# A nanobody against Thermoproteus adenosylcobinamide amidohydrolase

The nanobody covered a largely hydrophobic patch of Thermoproteus adenosylcobinamide amidohydrolase: an exposed strand near the N-terminus, neighbouring strands and loops, and the end of a helix. All structures and binding outcomes here were computed, and none was measured.

Target sequence: MTLFVLDLGRDLSALGNVVLGGFGRVRYVVFKQVDRYVEDFELYARALLEGLGITNRAAIFFTAVDISSMRHVEGRLVELYATVGLANPACIGDRPTGGAHTVNILVVSKTALSSRGLLDLYRTAAEAKAATLTARGLCGGKPSLGTVSDAVLVAAPPGDAHYAGAATEVGAEASFLIYEILNK

Starting nanobody: EVQLVESGGGLVQPGGSLRLSCAASGRIFSASYSGWYRQAPGKGRELVAGIFRGDGNTGYADSVKGRFTISRDNAKNTLYLQMNSLRPEDTAVYYCAFPVGRYFILGGDEYFYWGQGTLVTVSS

Co-folded model of the target and the binder:
Amino acid sequence: MTLFVLDLGRDLSALGNVVLGGFGRVRYVVFKQVDRYVEDFELYARALLEGLGITNRAAIFFTAVDISSMRHVEGRLVELYATVGLANPACIGDRPTGGAHTVNILVVSKTALSSRGLLDLYRTAAEAKAATLTARGLCGGKPSLGTVSDAVLVAAPPGDAHYAGAATEVGAEASFLIYEILNK
Amino acid sequence: EVQLVESGGGLVQPGGSLRLSCAASGRIFSASYSGWYRQAPGKGRELVAGIFRGDGNTGYADSVKGRFTISRDNAKNTLYLQMNSLRPEDTAVYYCAFPVGRYFILGGDEYFYWGQGTLVTVSS
Repeated sequence: MTLFVLDLGRDLSALGNVVLGGFGRVRYVVFKQVDRYVEDFELYARALLEGLGITNRAAIFFTAVDISSMRHVEGRLVELYATVGLANPACIGDRPTGGAHTVNILVVSKTALSSRGLLDLYRTAAEAKAATLTARGLCGGKPSLGTVSDAVLVAAPPGDAHYAGAATEVGAEASFLIYEILNK
Repeated sequence: EVQLVESGGGLVQPGGSLRLSCAASGRIFSASYSGWYRQAPGKGRELVAGIFRGDGNTGYADSVKGRFTISRDNAKNTLYLQMNSLRPEDTAVYYCAFPVGRYFILGGDEYFYWGQGTLVTVSS
């Protein structure tokens, strides 16, 4: 049994490169540990979410990382959840292959954001991930994008704030907490 | 501080019906999700059916879809499982469960408050 389920408490606007639930409104976020080959992750994800009764209200990450090792950081404006597997780095200049070890990051903003703000938060989170893993030497002096098949999901209440970069309070906190959670 | 009491189990013939009840304290019943689990001898607990408090969305294990119905009565703080067309393989101890917090791991017993269980035996 390898399924982590988080209730966000209300429907949030979400954006991310997860298998399902990366575009739209999300109440639940699921992390599913996968120990074996899955031919069609989207079909598998739909079946799992249907069994829980949350298909149209959930986003789902897949990870080879032990779910019990989930990392969690709560800040003033941002809450993070991550599974971190670093065995298969994605180094700029190389063509990595295979492997189910991934970095998966959920960023939950307490600050309300417009669609543009949510996209900006996603960009900020992805940049912080890559910068942190590069600084950790994941690729031995080469810049790193992270690992093969990383996923990031950002979620926020809908609102009017259009920016979430390093110059904003929410973006500054998100990038710092991503730095912290990836250096644990 | 937590009370969950299952009832309604018993011996029933194949094809029969039972209705399980789970009475919970108001604080426990206020959780956004709740479910019925079962454990056959020598096996782990498995999710049978789940229901969300707010919108009433339900989910079912494939083995019980179309035969079992989960429901809740908020006035009585009671969770129900209506079991129809029972089969010998439905024989198990049935538990209701409510999450302790905002998240849970399925199969992680420590993330739930559990009742004592009620035995359902389906046999000729």

Numbering is sequential along each chain, not by an antibody scheme. The binder's CDR3 paired with target strand L3 to D7 through backbone hydrogen bonds, while CDR2 lay against target Y28, L52 and I54. Each variant was built on and compared with the incumbent, the best design so far. Swaps always refer to binder residues.

## 1. R102K+Y103N

In CDR3, R102 touched target L6, hydrogen-bonded to the D7 backbone and formed a salt bridge with E79; Y103 rested on target F4 and L6. The pair was predicted to be harmful, and no reliable binding pose emerged. Losing the aromatic ring or arginine's reach could each have been responsible.

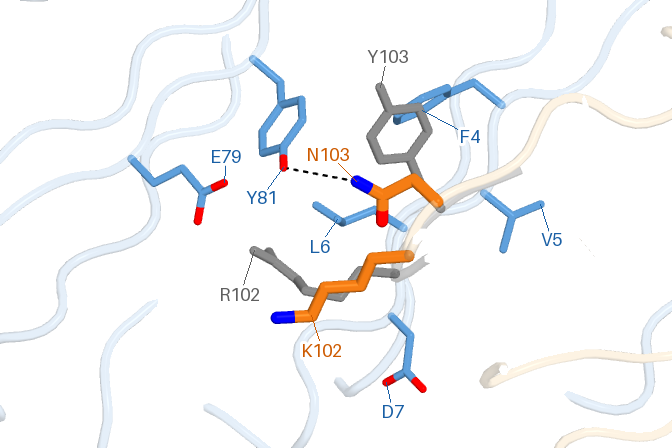
R102K+Y103N near target F4, L6, D7 and E79, with old side chains gray, new ones orange and target residues blue. In every panel, a dashed line is a polar contact in that particular model; only those that persist from model to model count as bonds in the text.

## 2. F104G

F104 lay against target V5, and their backbones were hydrogen-bonded. Glycine was predicted to be very harmful, leaving the pose uncertain. It probably removed hydrophobic cover and loosened the paired strand.

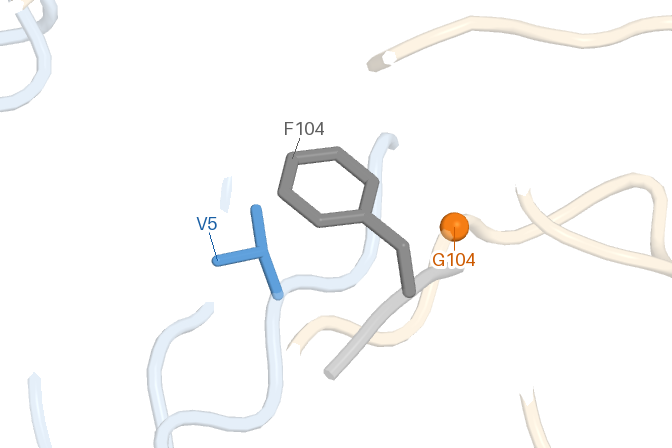
F104G beside target V5.

## 3. L106V

L106 met target L3 through both side chain and backbone. The prediction for this swap was harmless, though without gain, so the incumbent stayed. Valine kept both interactions, as suits a hydrophobic residue comfortable in strands.

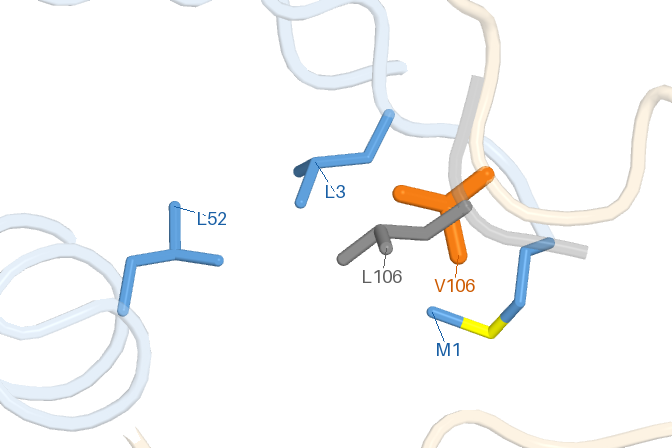
L106V with target M1, L3 and L52.

## 4. F104P+G107Q

F104 paired with target V5, while G107, further along CDR3, grazed target M1. Together the swaps were predicted to be severely harmful, and the binder could not be placed reliably. Proline lacks the backbone NH used in strand pairing, a plausible cause, although glutamine may have contributed.

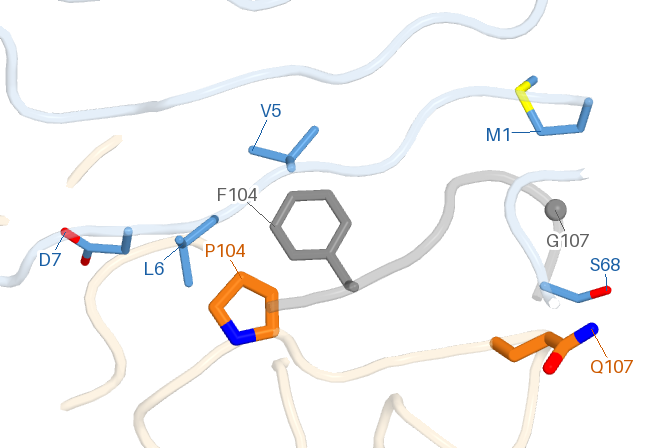
F104P+G107Q laid onto the earlier design's pose, near target M1 and V5.

## 5. I105F+G107F

I105 nestled against target F4 and I67, and G107 brushed target M1. This variant was predicted to be harmful. With no dependable pose, crowding by either new ring was only a guess.

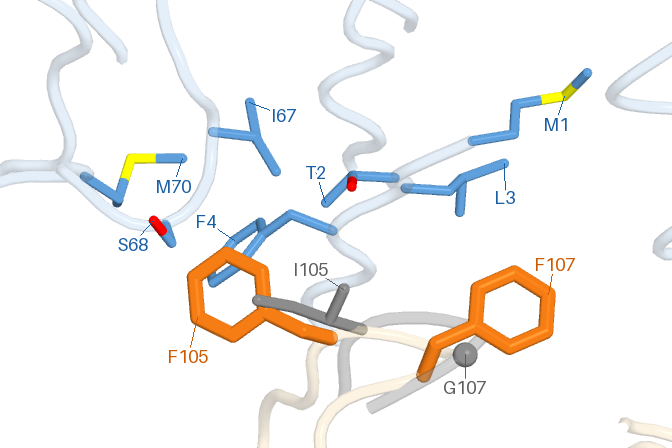
I105F+G107F near target M1, F4 and I67.

## 6. I105K

Here the isoleucine facing target F4 and I67 was changed alone. Lysine was predicted to be highly harmful, and the model found no convincing placement. A charge was probably costly against these nonpolar residues.

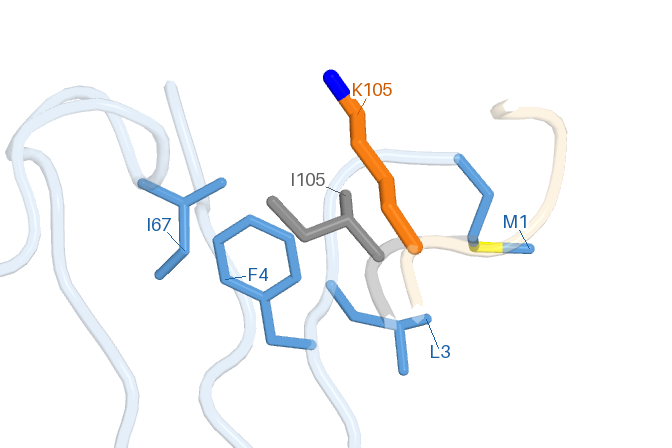
I105K beside target F4 and I67.

## 7. D55S+N57S

In CDR2, D55 formed a salt bridge with target R57, and N57 skimmed target G53. The pair was predicted to be helpful and became the incumbent. S55 gave up the bridge, but S57 settled against target G53 and hydrogen-bonded to its backbone. Smaller side chains may have allowed a closer approach, though neither swap was tried alone.

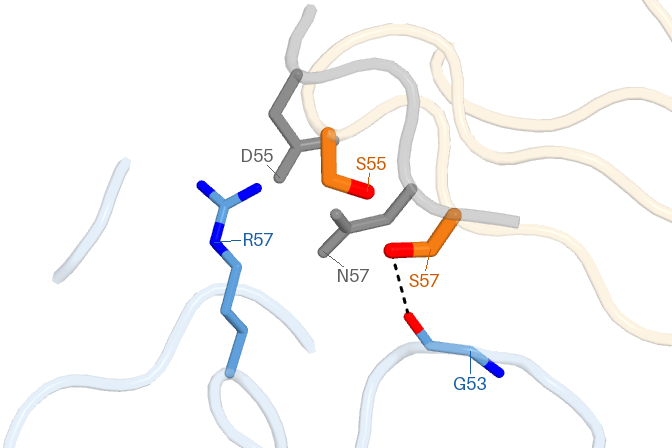
D55S+N57S with target G53 and R57.

## 8. L106V

In the new incumbent, L106 reached target V5 and L52 as well as L3. This time valine was predicted to be harmful. It held only L3, and binder S32 lost its packing against target D7. Leucine's length apparently mattered more in this setting.

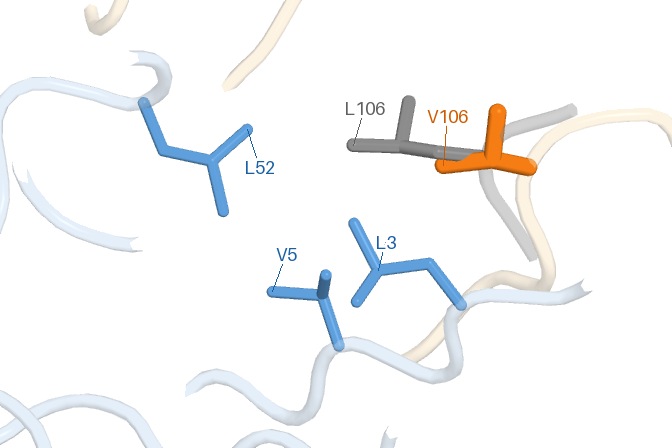
L106V with target L3, V5 and L52.

## 9. V100K

V100, in CDR3, had no consistent contact with the target. Lysine was predicted to be helpful and was carried forward. It made no lasting contact either, so the contacts did not explain the gain.

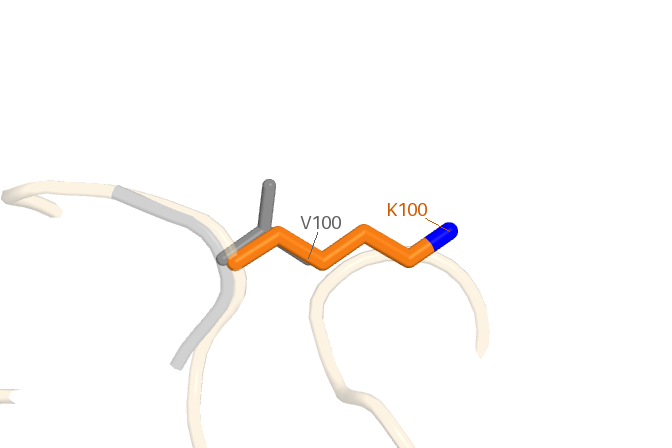
V100K, with no target residue close enough to be drawn.

## 10. G107F

G107 lay at the interface's edge, just reaching target M1. On its own, phenylalanine was predicted to be very harmful. The ring gained no real contact with M1, and the loop may have needed glycine's small size or backbone freedom.

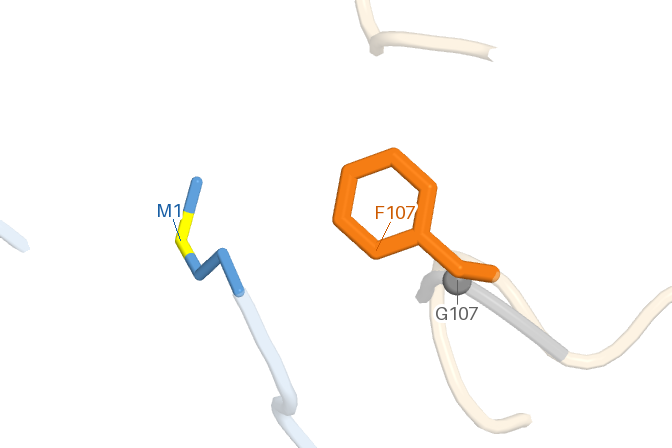
G107F beside target M1.

## 11. F52V+L106R

F52, in CDR2, leaned on target Y28 and I54, while L106 paired with target L3. The combination was predicted to be strongly harmful and gave no trustworthy pose. Shrinking one hydrophobic side chain and charging another could both have hurt.

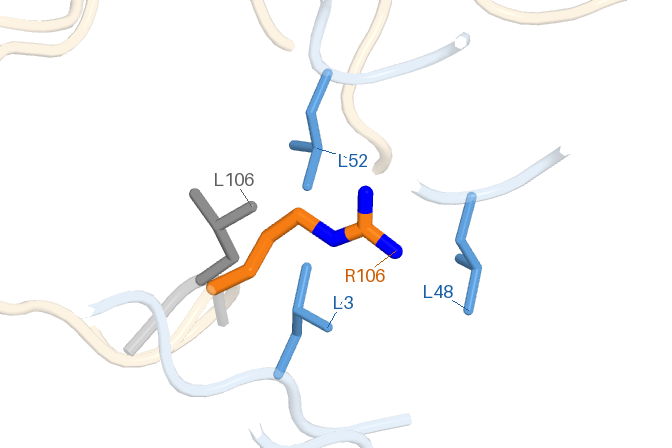
L106R near target L3, L48 and L52.

## 12. F52W

This swap enlarged the ring facing target Y28 and I54. It was predicted to be very helpful, and the variant became the incumbent. W52 kept those partners, reached target V5, D7 and G53, and hydrogen-bonded to the target L52 backbone. Binder framework residue K65 gained a salt bridge with target E50, while binder S32 stopped packing against target D7. The broader indole probably filled the site better, while offering an NH that phenylalanine lacks.

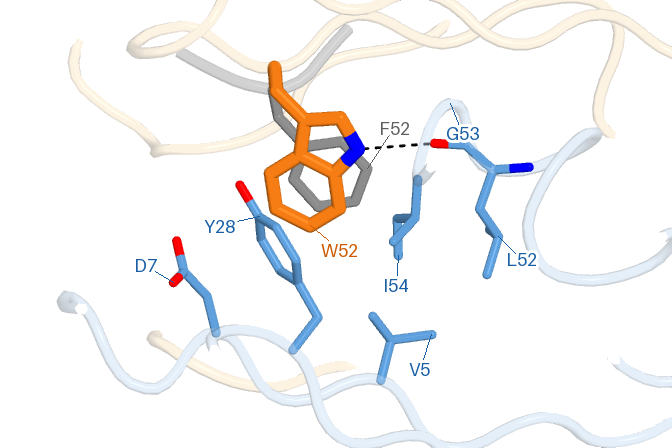
W52 in place of F52, among target V5, D7, Y28, L52, G53 and I54.

## 13. Y33I

Y33, in CDR1, made only glancing contact with target L52. Isoleucine was predicted to be markedly harmful. That light touch remained, but binder S32 lost its hydrogen bond to target D7, and W52 lost contact with target D7 and G53. The tyrosine may have been holding its neighbours in position.

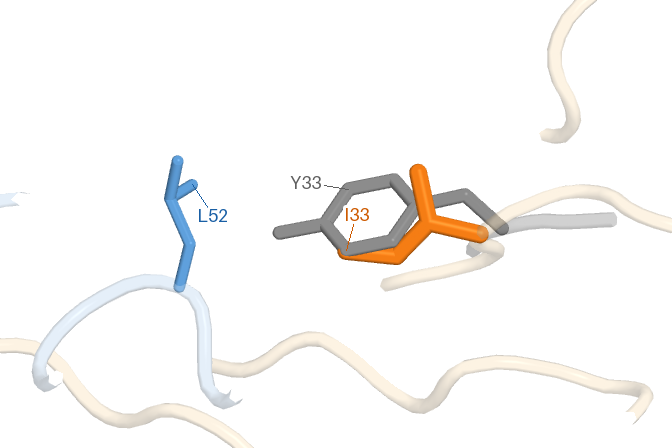
Y33I beside target L52.

## 14. R102E

R102 touched target L6, paired with the D7 backbone and bridged to E79. Reversing its charge was predicted to be very harmful. E102 kept the L6 and D7 contacts but sat near the equally negative E79, making repulsion the likely cause. Binder W52 also slipped away from target G53.

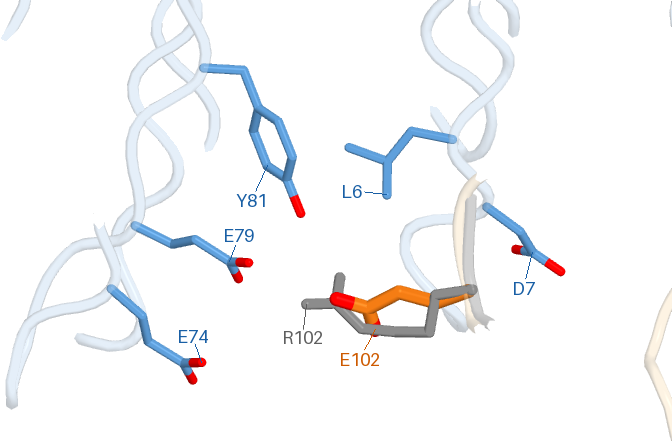
R102E with target L6, D7, E74, E79 and Y81.

## 15. G101K+L106V

G101, in CDR3, had no stable target contact, and L106 paired with target L3. These swaps were predicted to be helpful and were kept. K101 stayed clear of the target, while V106 held L3 and reached M1. Binder R102 added a hydrogen bond to the target D7 backbone, Y103 reached target H72, and I105 reached target M1. The loop may have settled differently, but K101 was never tried alone, so neither swap could take the credit.

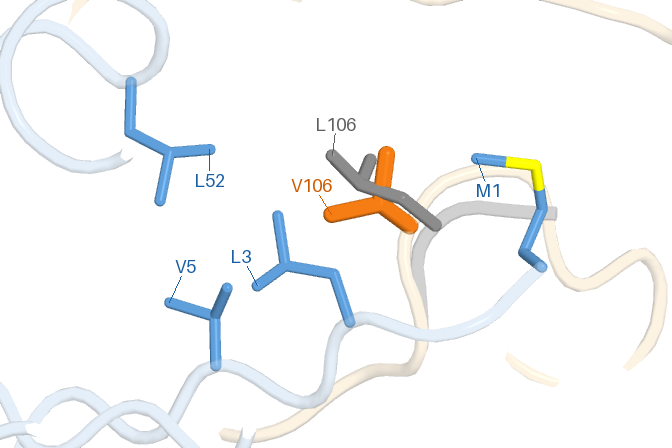
L106V with target M1, L3, V5 and L52.

## The resulting design

Variant 15 was the best overall, carrying F52W+D55S+N57S+V100K+G101K+L106V. Its interface was modelled with confidence, and its predicted binding was far better than the starting nanobody's.

Final nanobody: EVQLVESGGGLVQPGGSLRLSCAASGRIFSASYSGWYRQAPGKGRELVAGIWRGSGSTGYADSVKGRFTISRDNAKNTLYLQMNSLRPEDTAVYYCAFPKKRYFIVGGDEYFYWGQGTLVTVSS

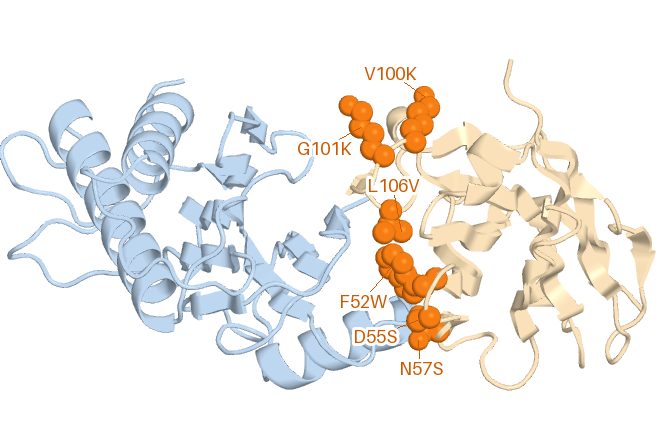
The whole final complex, with the target pale blue, the binder pale orange and side chains that differ from the start as orange spheres.

## What this target wants

The predictions favored a CDR3 paired along the target strand, with backbone hydrogen bonds from binder positions 102, 104 and 106 to target D7, V5 and L3. Its preferred side chains were arginine at 102 facing target E79, aromatics at 103 and 104, and isoleucine at 105 against target F4 and I67. Position 106 took leucine or valine, depending on context.

Elsewhere on the binder, the clearest predicted gain came from tryptophan at 52, spanning target V5, Y28 and I54. Serines at 55 and 57 were favored as a pair, and lysine at 100 for reasons unknown. S32 and K65 supplied polar links to target D7 and E50.

The predictions argued against negative charge at 102, glycine and probably proline at 104, lysine at 105, and bulk at 107. They also favored keeping binder Y33, which, like G107, mattered despite hardly meeting the target.